Engineer: What surface does this minibinder cover? The target is the VRR-NUC domain-containing protein from Holdemania massiliensis.

Target sequence: MSLRNSKSYKTLEAELEKRLVDKVTNLGGLAWKFTSQGTVGVPDRIILFCGKIFFVEMKAPGKDLREIQQWRKHQLEREGFTVLRLRTKEEVDEFVDHLVHAEIQSQRESERRIAEIFGTKREGDQNAI

Starting binder: GEEEERRRRRERLEELRRRLLEIIRENPGERLINNEEFMALAQQALDILMALEFGPEEAARIIARMPRETYRRLAIAVVLAVFGFPQ

Modelled complex:
């Protein structure tokens, strides 16, 4: 992709971020950008969808904050959170598709469990009992 | 007013930040979700951060829609992400 008018390079991250926020919001999720005082190295967005929490970093230009960003990512991963770096429209779309598929799989698991508990009918993809 | 209330929230947030960091340093081998003092303070910090970010009424609506355990996990996540623990 070729960017024209030099300010467009500085706004590429903003365009990707807007795409992410719009798509997550359209699904009924939340995409938060915390603007806390004086804190550096904060991930770009915290995504909440169907009880799941994701941290998303758009490609950032700053260099002097890389060590704190890496440390923060490590701490979040230690606590079981997923930290993603999204760099292209395709990666944004793939992440959003993952959210949708994860919701669908959760619904299917719930339906399967109900059938197991009551023992009357099994429902699945194309699987008959 | 509102500006005084925001100032008090920021002051409380800094107090919470200091104590939260202290707990982390004092308990390096423990998962944060298992430390009840940490969790209580982290949720207070998240309440304040939510109110500062969205305003108290919208923050309350968001929190009310959220399962309790998701909010507890979010408190850990936001504290770690926002407070910039030391190097």

Analyst: It covers a hydrophobic strand face bearing the target's Trp32, Leu48, Ile53 and Phe55, the loop around Phe34, and a helix carrying Trp71 and Arg72. The binder's second and fourth helices supply most contacts, and its tail lies along the target helix. Every structure and outcome here is computed, with nothing measured.

Engineer: What does R10Q/A81Q do?

Analyst: The score is essentially unchanged, so the starting design stays. Gln10, in the first helix, only grazes target Gln37. In the fourth helix, Gln81 trades alanine's backbone hydrogen bond to target Arg72 for contact with Val42 and Phe55, perhaps an even exchange.

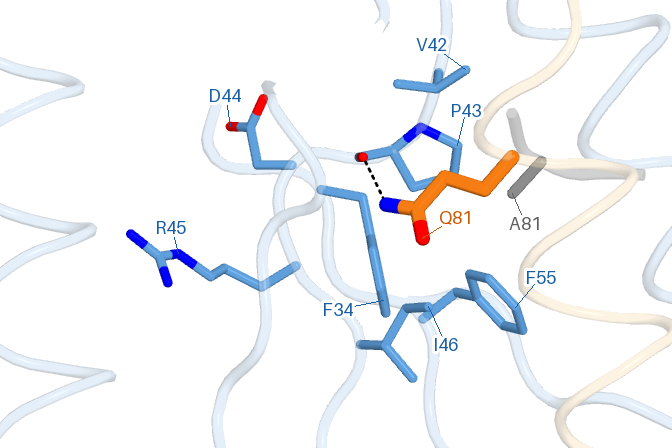
A81Q near target Val42 and Phe55, with the old side chain gray, the new one orange and target residues blue. Here and below, any dashes link polar atoms that lie close in one sampled model; the text follows the consensus of the predictions, so the two can differ.

Engineer: And M50I/I62E?

Analyst: The modelled interface improves, making this the best design so far. In the second helix, Ile50 keeps methionine's contact with target Trp32 and adds Phe34. Position 62, in the third helix, moves from target Leu30 to Trp32. Binder Glu53 also engages the target's Phe34–Ser36 loop. Branched isoleucine may fit the aromatic pair better, but neither mutation is isolated.

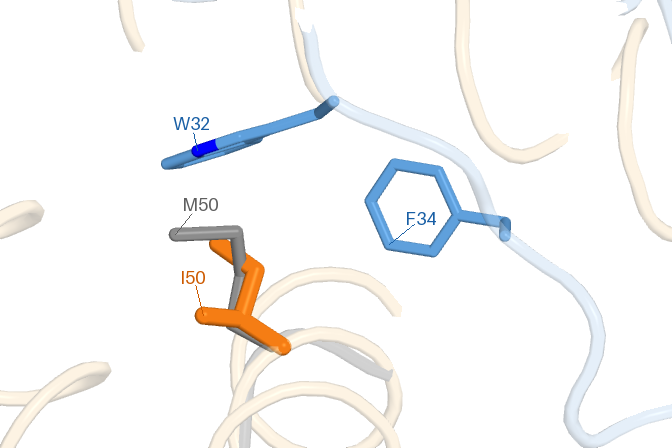
M50I beside target Trp32 and Phe34.

Engineer: What about L74Y/F85W?

Analyst: That is predicted to bind much more weakly. In the fourth helix, Tyr74 exchanges leucine's contact with target Leu48 for Ile46. Trp85, in the tail, leaves target Trp71 for Arg72, and binder Glu53 loses a hydrogen bond to target Ser36. The larger rings may fit poorly.

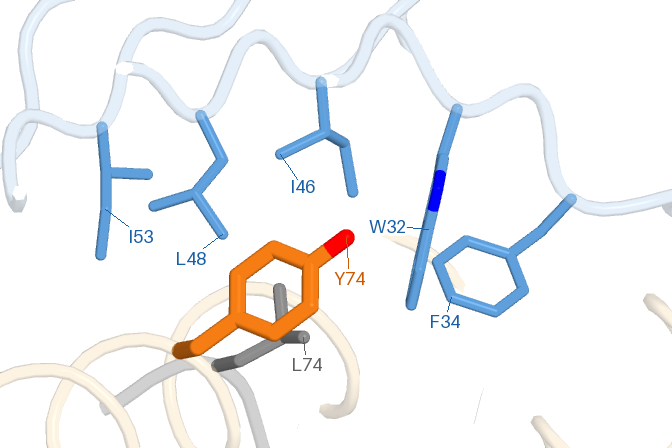
L74Y among target Trp32, Ile46, Leu48 and Ile53.

Engineer: How does L52F/E62D fare?

Analyst: The modelled interface deteriorates sharply. Position 52 stays marginal, near target Gln37, while Asp62 loses Trp32, plausibly because it is shorter than glutamate. Binder Ile50 also loses target Phe34, and binder Glu53 its hold on Thr35.

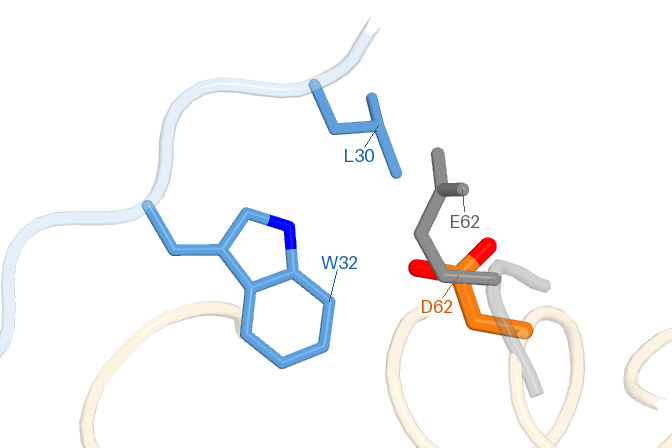
E62D near target Leu30 and Trp32.

Engineer: And T70V/F83Y?

Analyst: It is far inferior by the score. Both sit in the fourth helix, where Thr70 lay against target Gly51 and Phe83 skimmed Thr39 and Arg72. One mutation removes a hydroxyl and the other adds one, but the variant cannot be placed reliably, so contacts offer no explanation.

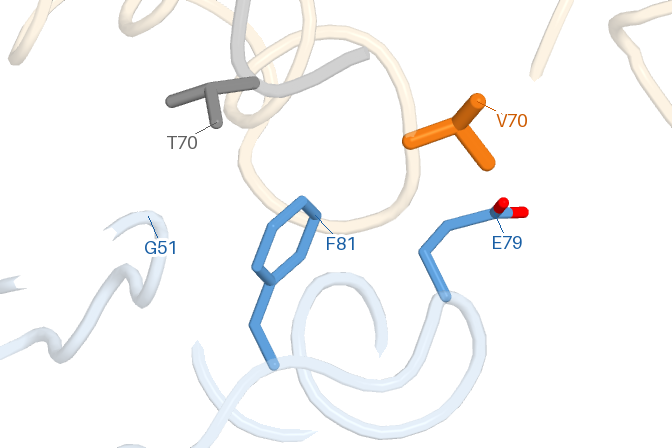
T70V laid onto the earlier design's pose, near target Gly51, Glu79 and Phe81.

Engineer: What follows from E53Q/Q87D?

Analyst: The pair is expected to reduce affinity. Binder Glu53 hydrogen-bonds to the backbone and side chains of target Thr35 and Ser36, whereas Gln53 retains only contact with Phe34. A charged carboxylate probably accepts those bonds better than an amide. At the tail's end, Asp87 loses a faint contact with target Ile68.

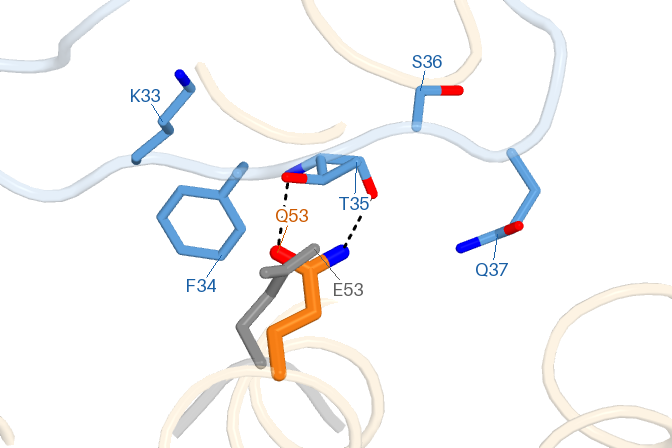
E53Q beside the target loop from Lys33 to Gln37.

Engineer: What about E62D/R73Y?

Analyst: It is predicted to impair binding. Asp62 again loses target Trp32, this time touching Leu30. In the fourth helix, Tyr73 meets target Phe81 just as arginine did, so the ring brings no new partner. Binder Glu53 also loosens against target Ser36.

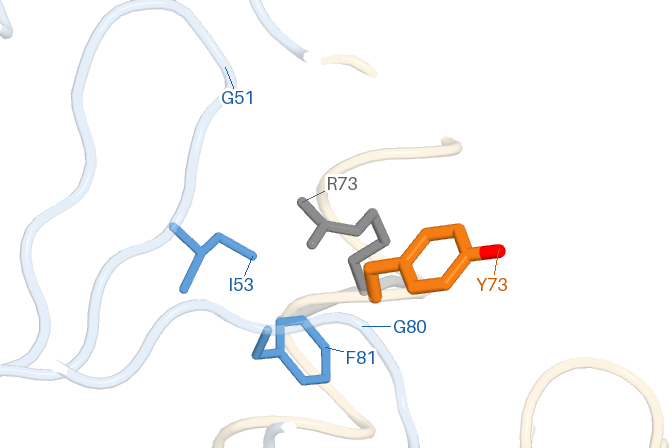
R73Y near target Gly80 and Phe81.

Engineer: And L13A/F85L?

Analyst: This is predicted to bind more tightly and becomes the best design so far. Position 13, in the first helix, only brushes target Gln37 either way. Leu85 keeps the Trp71 contact and gains a backbone hydrogen bond to target Arg72, as binder Ala81 loses its own. Binder Phe83 now meets target Gln37. Leucine may let the tail settle better, though Ala13 could contribute.

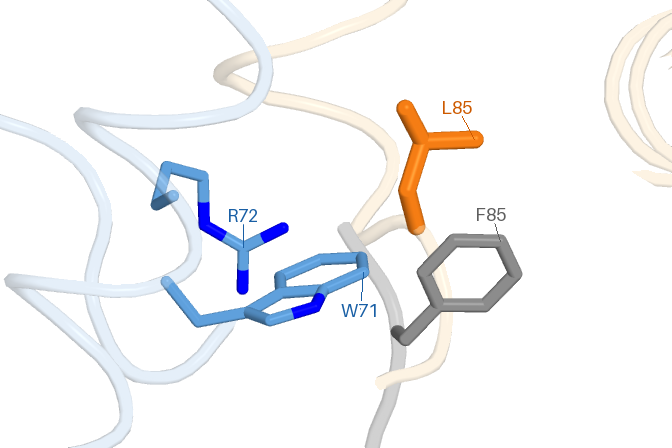
F85L beside target Trp71 and Arg72.

Engineer: What does E53R/F83W do?

Analyst: Predicted affinity falls steeply. Arg53 replaces glutamate's network at target Thr35 and Ser36 with a bond to the Lys33 backbone, consistent with that loop preferring an acceptor. Trp83 leaves target Gln37, and binder Leu49 and Ile50 both lose target Phe34.

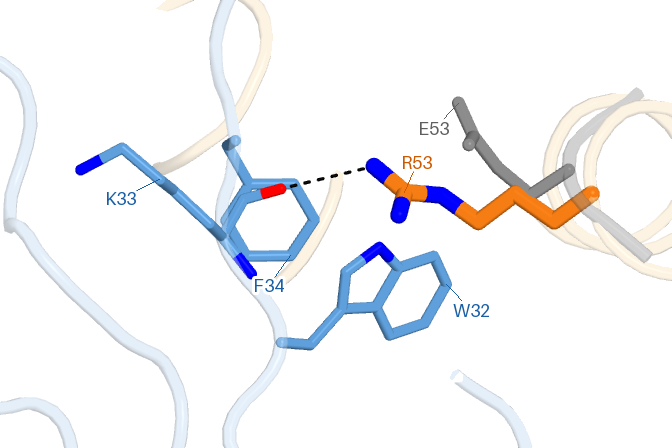
E53R near target Trp32, Lys33 and Phe34, with the old binder laid onto the new pose.

Engineer: And E62R/L85V?

Analyst: The modelled interface deteriorates badly. Arg62 keeps target Trp32 but loses Leu30. Val85 hardly reaches target Trp71 and gives up the bond to Arg72. Valine may be too short, although the charge reversal at 62 could also matter.

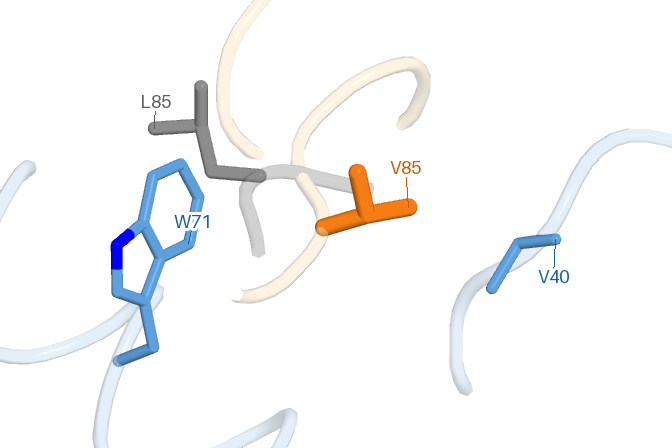
L85V near target Val40 and Trp71, with the old binder laid onto the new pose.

Engineer: How about I50Q/Q87L?

Analyst: It is expected to reduce affinity greatly. Gln50 loses target Trp32 and Phe34, suggesting that these rings need a nonpolar partner, and binder Leu49 and Glu53 lose Phe34 too. Leu87 moves from target Ile68 and Trp71 to Gln75 and Glu79.

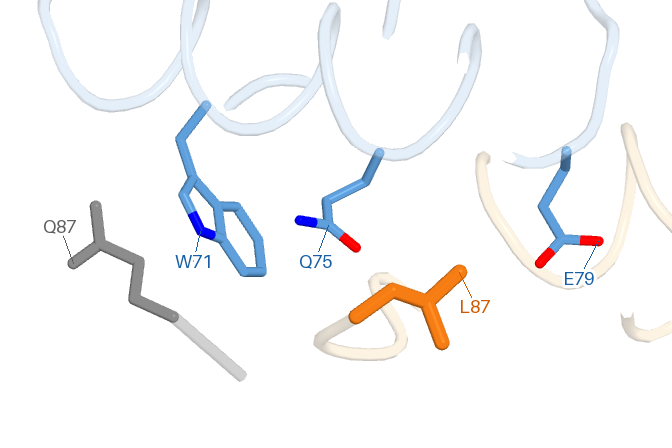
Q87L near target Trp71, Gln75 and Glu79, with the old binder laid onto the new pose.

Engineer: And A81K/L85M?

Analyst: By the score it is far inferior. Ala81 nestled against target Pro43, Phe55 and Leu76, and Leu85 against Trp71. No dependable arrangement emerges for the variant. Burying lysine's charge could be costly, which would fit neutral glutamine being tolerated earlier, but that is conjecture.

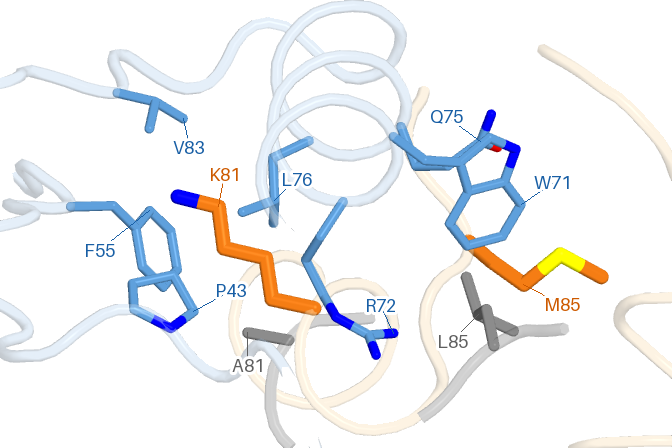
A81K/L85M laid onto the earlier design's pose, near target Pro43, Phe55, Trp71 and Arg72.

Engineer: What happens with I50M/L85F?

Analyst: Restoring these starting residues is predicted to weaken binding greatly. Met50 keeps target Trp32 but loses Phe34, while Phe85 leaves Trp71 and drops the bond to Arg72. This supports the earlier substitutions as a pair, without separating them.

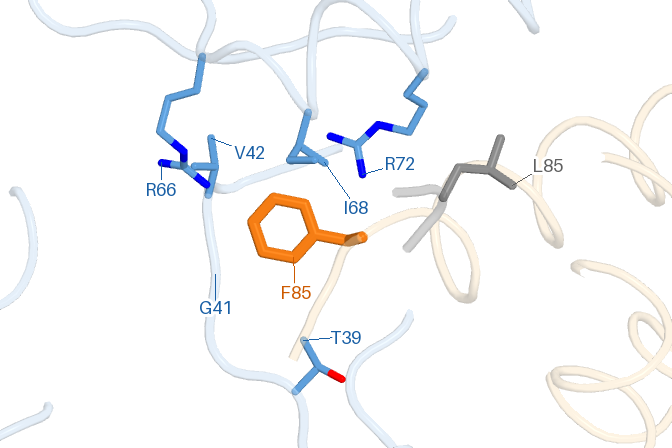
L85F near target Thr39, Ile68 and Arg72, with the old binder laid onto the new pose.

Engineer: And E53D/E62L?

Analyst: The modelled interface deteriorates severely. Asp53 still hydrogen-bonds to target Thr35 and Ser36 but loses Phe34, and Leu62 keeps only target Leu30. The binder shifts, its Leu49 and Ile50 leaving target Phe34. Glutamate's length may allow hydrogen bonding and hydrophobic contact together.

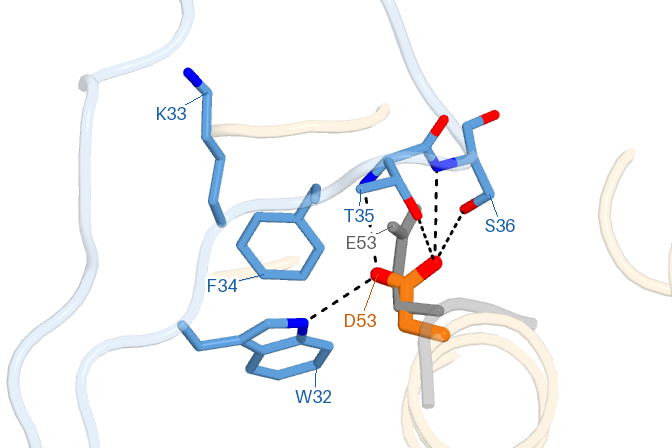
E53D beside target Trp32, Phe34, Thr35 and Ser36.

Engineer: What about F83L/Q87L?

Analyst: It is predicted to impair binding heavily. Leu83 loses the ring's contact with target Gln37, while Leu87 gives up Ile68 and merely skims Trp71. Neither leucine finds a substitute partner.

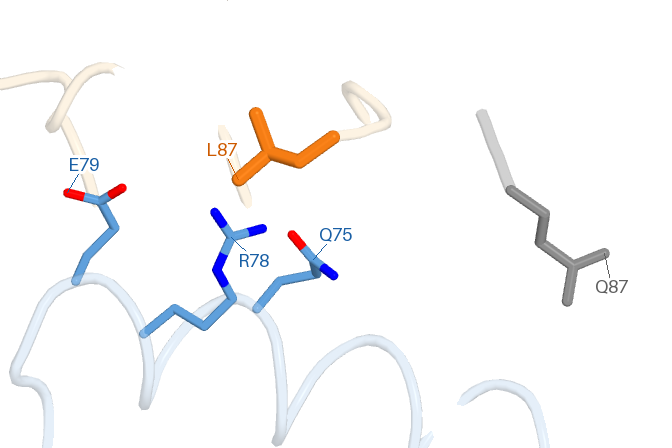
Q87L near target Gln75, Arg78 and Glu79, with the old binder laid onto the new pose.

Engineer: And G84L/L85E?

Analyst: This step is expected to enhance affinity and is kept. Gly84, in the tail, scarcely met the target. Leu84 rests against target Trp71 and Gln75, with a backbone hydrogen bond to Arg72, while Glu85 makes only faint contacts. Binder Ala81 regains its bond to target Arg72, and binder Pro86 meets target Ile68 and Trp71. Leu84 seems to inherit Leu85's role.

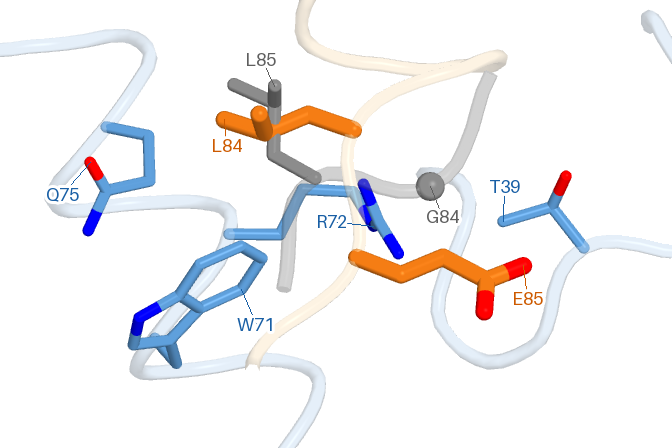
G84L/L85E near target Thr39, Trp71, Arg72 and Gln75.

Engineer: Which design is best overall?

Analyst: That one, carrying L13A/M50I/I62E/G84L/F85E relative to the start. It is far superior to the start by the score, and its interface is predicted with confidence.

Final binder: GEEEERRRRRERAEELRRRLLEIIRENPGERLINNEEFMALAQQALDILIALEFGPEEAAREIARMPRETYRRLAIAVVLAVFLEPQ

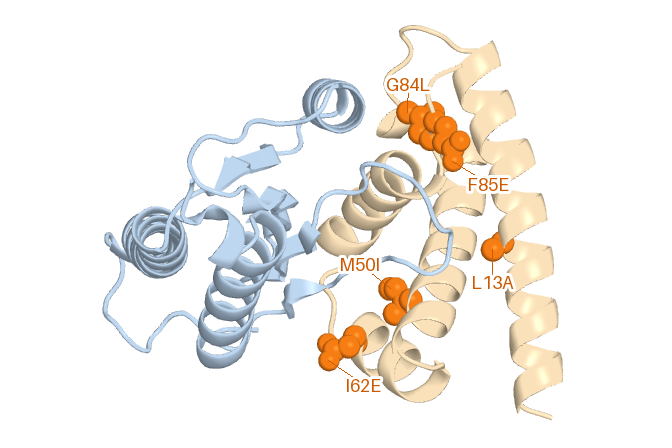
The final complex, with the target pale blue, the binder pale orange and side chains that differ from the start as orange spheres.

Engineer: So what does this target want from a binder?

Analyst: The predictions favor hydrophobic cover for target Trp32 and Phe34, from binder Leu49, Ile50 and Phe54, with Glu62 alongside. They favor binder Glu53 for accepting hydrogen bonds from target Thr35 and Ser36. Compact nonpolar residues at binder positions 74, 77 and 81 suit the strand face, and Phe83 suits target Gln37. A tail leucine at 84 or 85 covers target Trp71, while backbone groups bond to Arg72.

They disfavor glutamine at binder position 50, replacing Glu53 or Glu62, tyrosine at 74, lysine at 81, and swapping out Phe83 or Gln87. Since the mutations come in pairs, each individual preference remains an inference.